The target is the ATP-binding subunit of an ATP-dependent Clp protease from Gammaproteobacteria, or possibly one domain of it.

Target sequence: MKTVLIIKGLRQKYEAHHDVRYTNKAIQAAVDLSVKYITDRHLPDKAIDVIDEAGAKTRLIAPSKRKKTINVSDIESVVAKIARIPEKNGF

Starting nanobody, numbered sequentially along the chain: QVQLQESGGGLVQAGGSLRLSCAVSGITVNSYNMYWYRQAPGKQRELVAIIFSDGDTIYADSAKGRFTISRDNTKNTVYLQMDNLKPEDTAVYYCNAKRRLVSYWGQGTQVTVSS

Predicted structure:
């Protein structure tokens, strides 16, 4: 089963669970960057973990101005932390 | 089988300190986002603190500057250090582990702060 199909099937559940939206590019980045930089886990799990963590981190960062949209930069930040990559270079 | 067991609650005078522990089995604490919640009588359960799997922490406004969440991965335990306690901190405190769509709860520990 392709990872993209699994993530597409779960996307709406995580959007509802975290009360956020993910851009299409953010979903693709979660797959691509987890493959490239998270080497101690396997797909689909590592991409799911990235998506979940990005959503979870929005809940309390902006109390009255809660972020509703997860973009590529949010995914990059999560992956960088997991892989311990400096964020100034991005990906 | 996953179990979260809180301890360290009790009666303390205002201005005092307590350290809550959440002993975890069946999962590893560094693979989950770990939460402390509290619920006072007649109130809704409210978030107190989060330690994310990557070590980042976030605190509710009511806890900032007084409470510290931490974890010990070798003991598989999460802590809540509570300093300068106030009567309004009186509540049952719950440990919670979340990853993906899965959530595990402890049974809670009572903290009572006397004026």
């Amino acid at each position: 089963m392709k990872t993209v199909l699994i993530i597409k099937g779960l996307r709406q559940k995580y959007e509802a669970h975290h009360d956020v939206r993910y851009t299409n590019k953010a979903i693709q980045a979660a797959v691509d960057l987890s493959v490239k930089y998270i080497t101690d886990r396997h797909l689909p799990d590592k991409a799911i973990d990235v998506i979940d963590e990005a959503g979870a981190k929005t809940r309390l960062i902006a109390p009255s101005k809660r972020k509703k949209t997860i973009n590529v930069s949010d995914i990059e930040s999560v992956v960088a932390k997991i892989a311990r990559i400096p964020e100034k270079n991005g990906f | 089988q996953v179990q979260l067991q809180e301890s360290g609650g009790g009666l303390v005078q205002a201005g005092g300190s307590l350290r809550l522990s959440c002993a975890v089995s069946g999962i590893t604490v560094n693979s989950y986002n770990m939460y402390w919640y509290r619920q006072a009588p007649g109130k809704q359960r409210e978030l107190v603190a989060i330690i994310f799997s990557d070590g980042d922490t976030i605190y509710a406004d009511s806890a900032k500057g007084r409470f510290t969440i931490s974890r010990d991965n070798t003991k598989n335990t999460v802590y809540l250090q509570m300093d300068n306690l106030k009567p309004e901190d009186t509540a049952v405190y719950y440990c919670n582990a979340k990853r993906r769509l899965v959530s595990y709860w402890g049974q809670g520990t009572q903290v009572t702060v006397s004026s």

Every structure and binding outcome described here is computed, not measured.

## Design 1: S53Y+R100E

Problem: The binder's S53, in CDR2, grazes target E53. Its R100, in CDR3, forms salt bridges with target D45 and D49, packs against Y14, D45, I48 and D52, and hydrogen-bonds through its backbone to H17 and D52. What does S53Y+R100E do?

Solution: It is predicted to bind far more weakly, and no reliable pose emerges. Placing glutamate among the target's aspartates probably turns attraction into repulsion, though the tyrosine may contribute. The starting nanobody remains the working design.

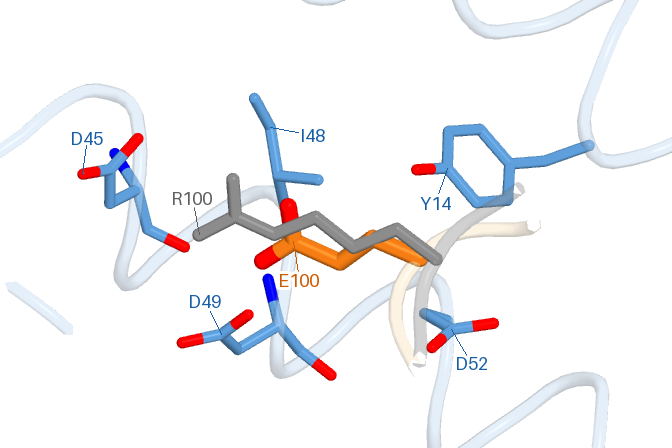
R100E overlaid on the earlier pose, with the old side chain in gray, the new in orange, and target Y14, D45, I48, D49 and D52 in blue. The close-ups each come from a single predicted structure, whose polar contacts are dashed; only those that persist from model to model count as bonds in the text.

## Design 2: V29I+R99E

Problem: Binder V29, in CDR1, has no steady target contact, while R99, in CDR3, pairs with target D49. How does V29I+R99E fare?

Solution: It scores below the working design, with an uncertain pose. The likelier culprit is the charge reversal facing target D49.

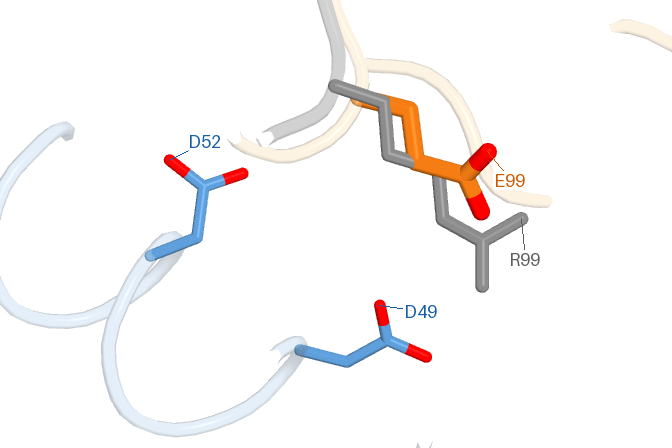
R99E overlaid on the earlier pose, beside target D49 and D52.

## Design 3: I50V+I58G

Problem: The binder's CDR2 residues I50 and I58 both rest against target L60. What happens when I50V+I58G shrinks them?

Solution: The predicted effect is positive, and this becomes the working design. Both new residues only brush target L60, so the contacts do not explain the gain. Relief of crowding is one possibility.

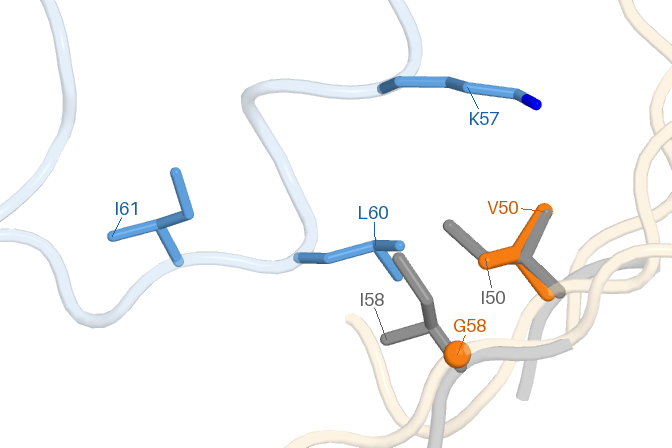
I50V+I58G with target K57, L60 and I61.

## Design 4: V29I+N33D

Problem: In the binder's CDR1, V29 lacks a steady partner and N33 hydrogen-bonds to target E53. Where does V29I+N33D land?

Solution: It comes out far behind in the prediction, without a dependable pose. Aspartate cannot donate asparagine's hydrogen bond and probably repels target E53.

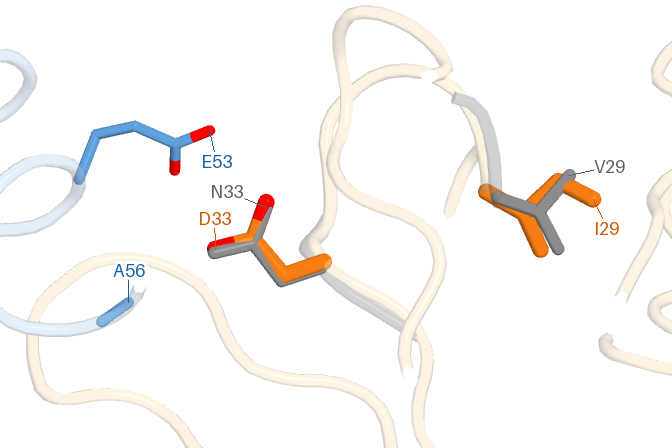
V29I+N33D overlaid on the earlier pose, with target E53 and A56.

## Design 5: F52H+D54E

Problem: In CDR2, binder F52 lies against target A56, K57 and L60. Binder D54 pairs with target K57 and touches K81, but sits near the like-charged E53. What follows from F52H+D54E?

Solution: The design scores far below the working design and cannot be placed reliably. Histidine may be too polar for this patch, while glutamate keeps a negative charge near target E53.

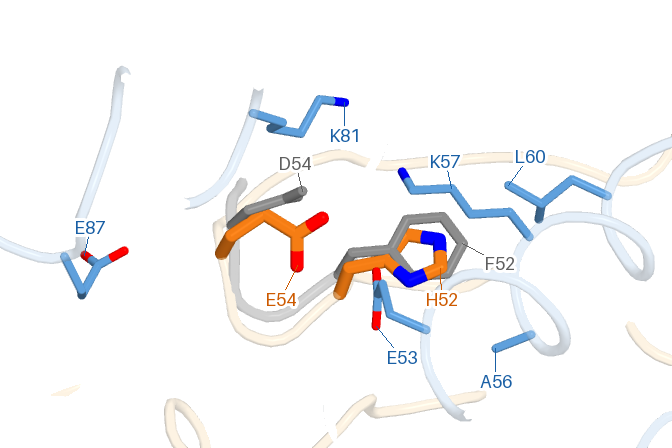
F52H+D54E with target E53, A56, K57, L60 and K81.

## Design 6: D54Y+D56E

Problem: Binder D54 sits among target E53, K57 and K81, and its CDR2 neighbor D56 forms salt bridges with both lysines. How does D54Y+D56E compare?

Solution: It is predicted to bind far more tightly, and both changes join the working design. Binder Y54 packs against target E53, K81 and I82, while E56 keeps the bridge to K57. Binder S53 gains a hydrogen bond to target E53, and binder L47 and V50 settle against target L60. Trading charge repulsion for aromatic packing plausibly helps, though neither change is tested alone.

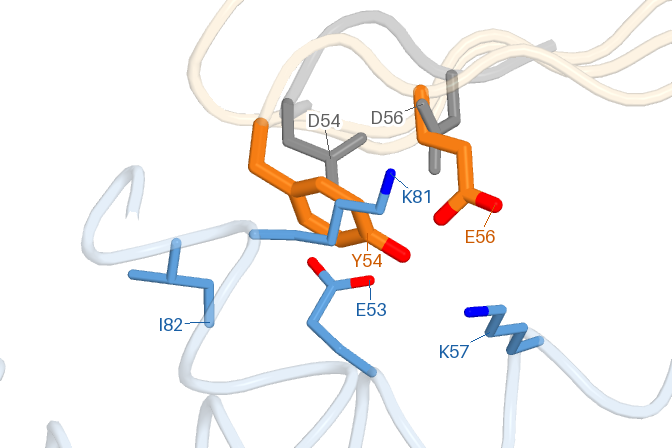
D54Y+D56E with target E53, K57, K81 and I82.

## Design 7: N33K+Y59R

Problem: Binder N33 hydrogen-bonds to target E53, and Y59, in CDR2, skims target L60. What do the positive charges of N33K+Y59R bring?

Solution: The predicted effect is negative. Binder K33 forms salt bridges with target D52 and E53, and binder E56 gains one with K81. However, binder R100 loses its packing against target D52 and its hydrogen bond to the D45 backbone, and binder L47 leaves target L60. The new bridges may come at the expense of better contacts.

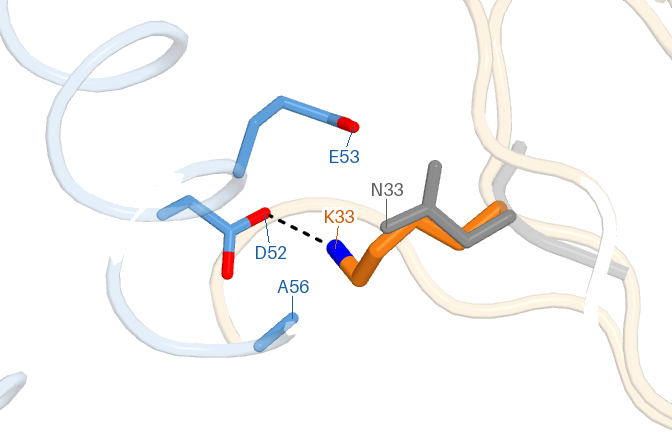
N33K with target D52, E53 and A56.

## Design 8: Y54F+R99E

Problem: Binder Y54 contacts target E53, K81 and I82, and binder R99 pairs with target D49. What is the effect of Y54F+R99E?

Solution: Predicted binding is far weaker, with no settled pose. As in design 2, repulsion from target D49 is a likely factor, and the cost of losing the tyrosine hydroxyl cannot be separated out.

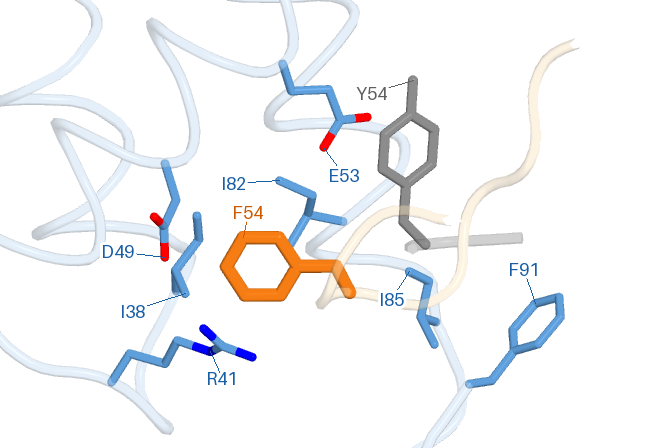
Y54F with target residues including R41, D49, E53 and I82.

## Design 9: R100K+L101Q

Problem: In the binder's CDR3, R100 bridges target D45 and D49, while L101 nestles against target K13, Y14 and H17. How does R100K+L101Q do?

Solution: It falls far behind in the prediction, and its placement is unclear. Lysine keeps the charge but lacks arginine's flat hydrogen-bonding group, and glutamine is less hydrophobic than leucine. Either could matter.

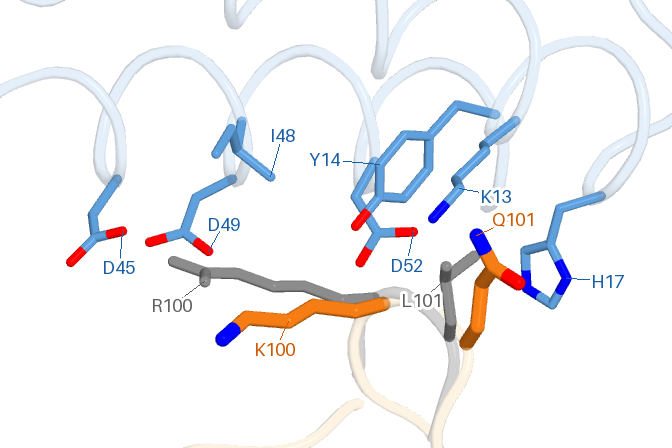
R100K+L101Q overlaid on the earlier pose, with target residues including K13, Y14, H17, D45 and D49.

## Design 10: Y54R+G58F

Problem: Binder Y54 leans on target E53, K81 and I82, whereas G58 hardly reaches target L60. What comes of Y54R+G58F?

Solution: It scores far below the working design and yields no trustworthy pose. The target's lysines may repel arginine, and phenylalanine may crowd target L60.

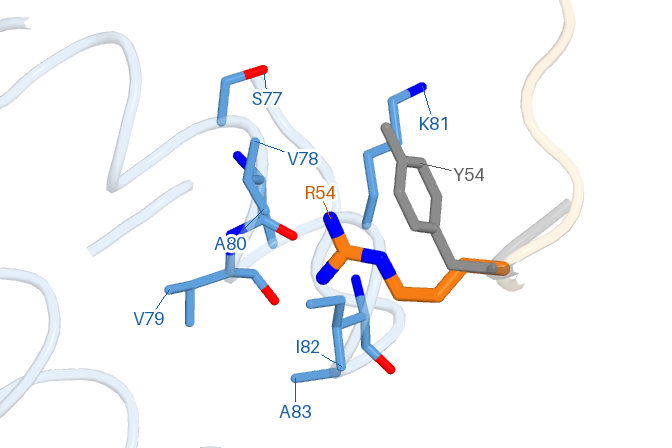
Y54R overlaid on the earlier pose, beside target residues S77 through A83.

## Design 11: F52Y+R100G

Problem: Binder F52 covers target A56, K57 and L60, and binder R100 reaches target D45, I48 and D49. Which way does F52Y+R100G move the prediction?

Solution: The predicted effect is strongly negative, leaving the pose unresolved. Glycine removes the whole arginine side chain, probably the main cost, although the added hydroxyl could also hurt.

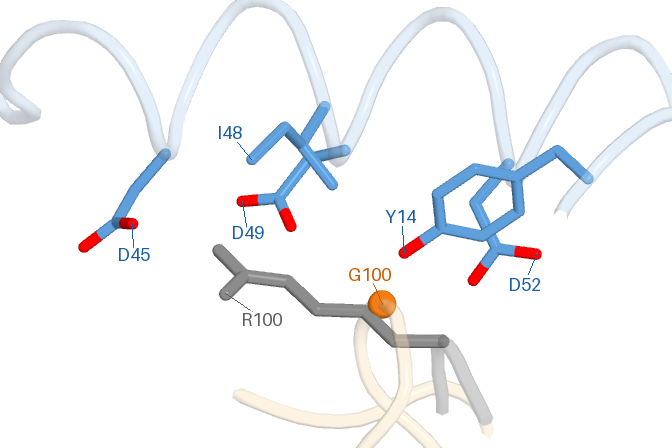
R100G with target Y14, D45, I48, D49 and D52.

## Design 12: Y35F+R99K

Problem: Binder Y35, in CDR1, lightly touches target A56, and R99 forms a salt bridge with target D49. What about Y35F+R99K?

Solution: This design is predicted to bind more weakly. Binder F35 has no steady contact, and K99 only grazes target D49 and D52. The lost bridge suggests that arginine's reach matters alongside its charge.

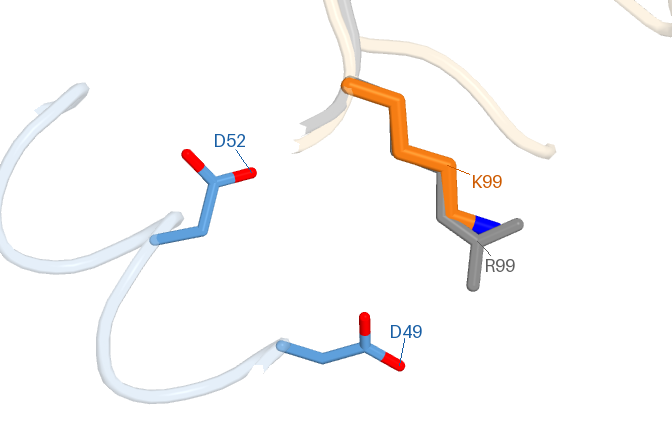
R99K with target D49 and D52.

## Design 13: Y35F+E56V

Problem: Binder Y35 brushes target A56, while binder E56 pairs with target K57. How does Y35F+E56V perform?

Solution: It comes out far behind in the prediction, with no convincing pose. Valine cannot form the salt bridge, a plausible cause, but Y35F may share the blame.

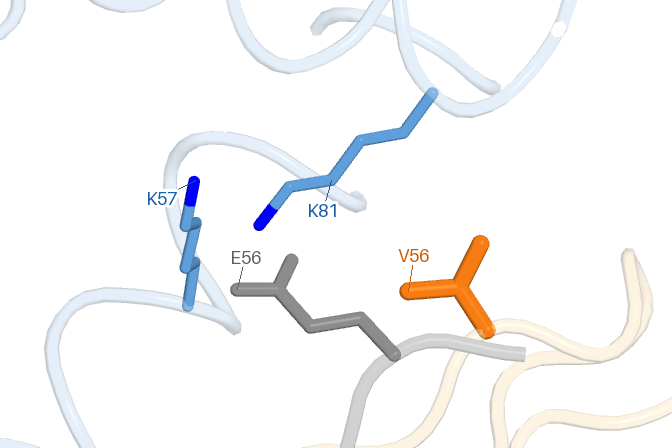
E56V with target K57 and K81.

## Design 14: F52M+R100N

Problem: Binder F52 sits against target A56, K57 and L60, and binder R100 pairs with target D45 and D49. What results from F52M+R100N?

Solution: It scores below the working design. Binder M52 keeps the same partners, and N100 hydrogen-bonds to target Y14 while retaining its backbone bonds to H17 and D52. The missing salt bridges and lost packing against target I48 probably account for the decline.

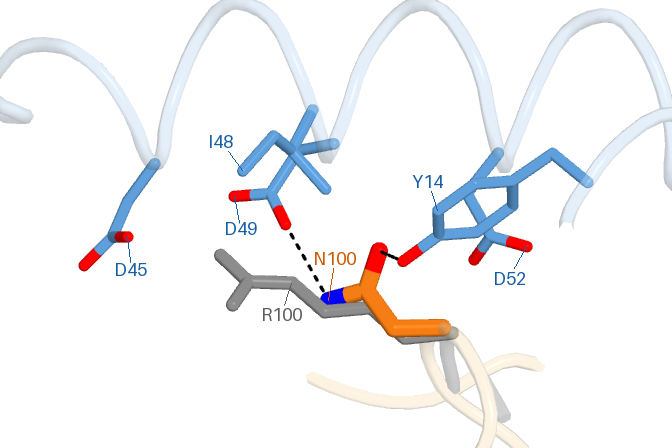
R100N with target Y14, D45, I48, D49 and D52.

## Design 15: V50M+Y54K

Problem: Binder V50 contacts target L60, and Y54 contacts target E53, K81 and I82. Where does V50M+Y54K end up?

Solution: It is predicted to bind far more weakly, in no well-defined pose. As in design 10, a positive charge may sit poorly near the target's lysines, though methionine's extra length could also interfere.

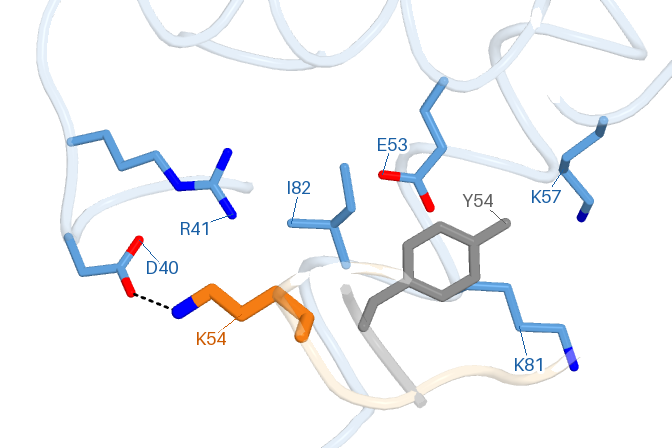
Y54K with target residues including E53, K57, K81 and I82.

## Design 16: V50I+Y54D

Problem: With binder V50 against target L60 and Y54 against target E53, K81 and I82, what happens when V50I+Y54D restores the starting residues?

Solution: The predicted effect is negative. Binder I50 now meets target R59. Binder D54 regains its bridge to target K57 but loses I82 and again sits near E53, to which binder S53 no longer bonds. This supports a role for tyrosine in design 6 without isolating it.

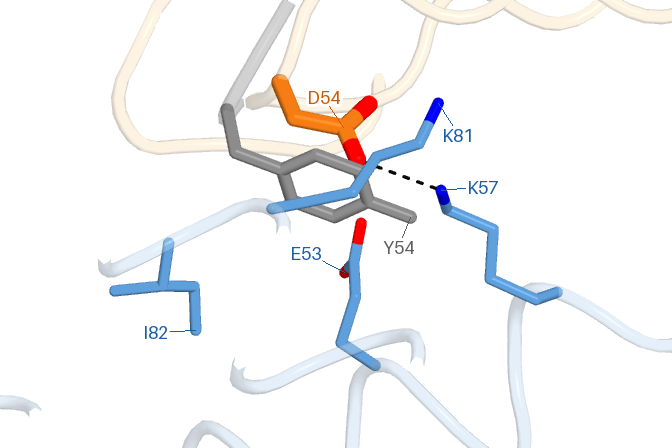
Y54D with target E53, K57, K81 and I82.

## Design 17: E56L+G58A

Problem: Binder E56 pairs with target K57, and G58 makes slight contact with target L60. How does E56L+G58A turn out?

Solution: It scores far below the working design, and the pose is in doubt. Losing the salt bridge is a likely cause, as in design 13, although alanine might also strain the loop.

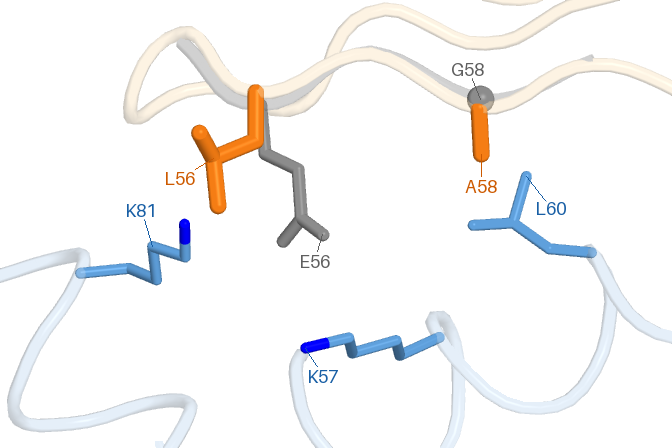
E56L+G58A overlaid on the earlier pose, with target K57, L60 and K81.

## Design 18: R99Y+R100K

Problem: Binder R99 and R100 both pair with target D49, and R100 also with D45. What does R99Y+R100K yield?

Solution: Far weaker binding is predicted, with no reliable placement. A single lysine probably cannot replace two arginines on this acidic surface.

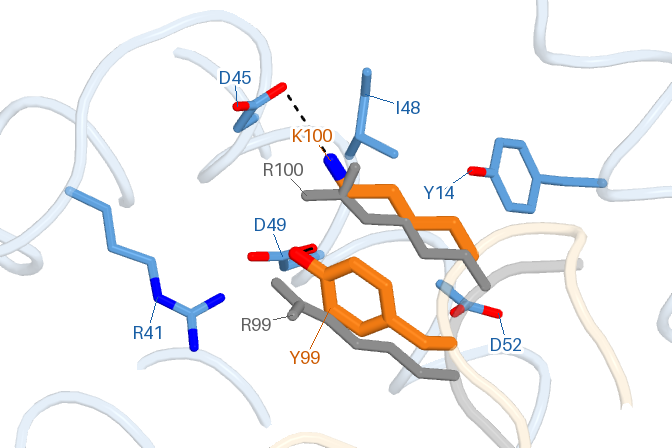
R99Y+R100K with target residues including Y14, D45, D49 and D52.

## Design 19: Y59V+R100L

Problem: Binder Y59 skims target L60, while R100 engages target Y14, H17, I48 and the nearby aspartates. How does Y59V+R100L compare?

Solution: It comes out far behind in the prediction. Binder V59 still skims target L60, and L100 touches target I48 and bonds through its backbone to Y14, but the salt bridges are gone. The binder shifts, gaining some contacts while losing those from its N33, V50 and F52 to target E53, L60 and K57, respectively. This suggests that R100 helps hold the whole pose.

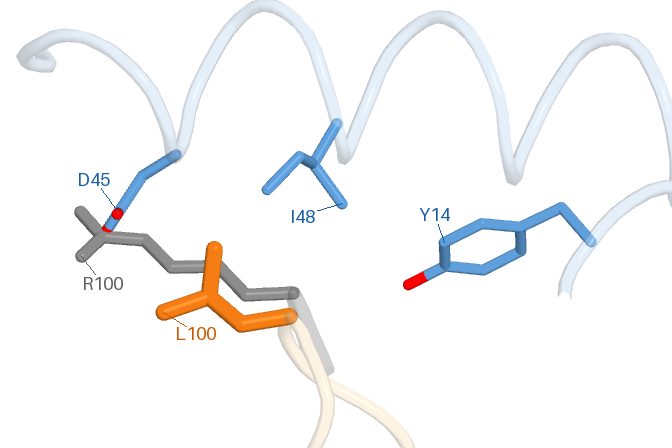
R100L with the old binder overlaid on the new pose, beside target Y14, D45 and I48.

## What the predictions favor

The best overall is design 6, carrying I50V+D54Y+D56E+I58G. It is predicted to bind far more tightly than the starting nanobody, with moderate confidence in its interface.

Final sequence: QVQLQESGGGLVQAGGSLRLSCAVSGITVNSYNMYWYRQAPGKQRELVAVIFSYGETGYADSAKGRFTISRDNTKNTVYLQMDNLKPEDTAVYYCNAKRRLVSYWGQGTQVTVSS

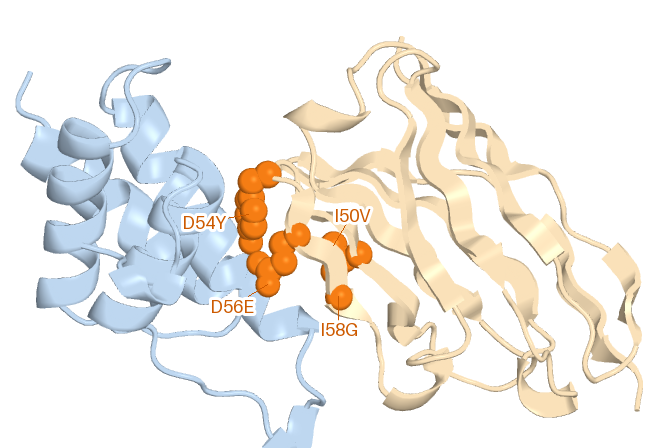
The final complex, with the target in pale blue, the binder in pale orange and side chains that differ from the start as orange spheres.

Because changes come in pairs, preferences at single positions are inferences. In the binder's CDR3, the predictions favor arginines at 99 and 100 facing the acidic patch of target D45, D49 and D52, with a hydrophobic L101 against target K13, Y14 and H17.

Around target E53, they favor neutral hydrogen-bonding groups, as in binder N33 and S53, and a tyrosine at 54 that also reaches target K81 and I82. An acidic residue at binder position 56 suits target K57. Target L60 is best covered by the binder's framework L47 together with V50 and F52, with glycine at 58 leaving room.

The predictions argue against replacing either binder arginine, even with lysine, putting a charge at 33 or 54, making 56 hydrophobic, or adding bulk at 50 and 58.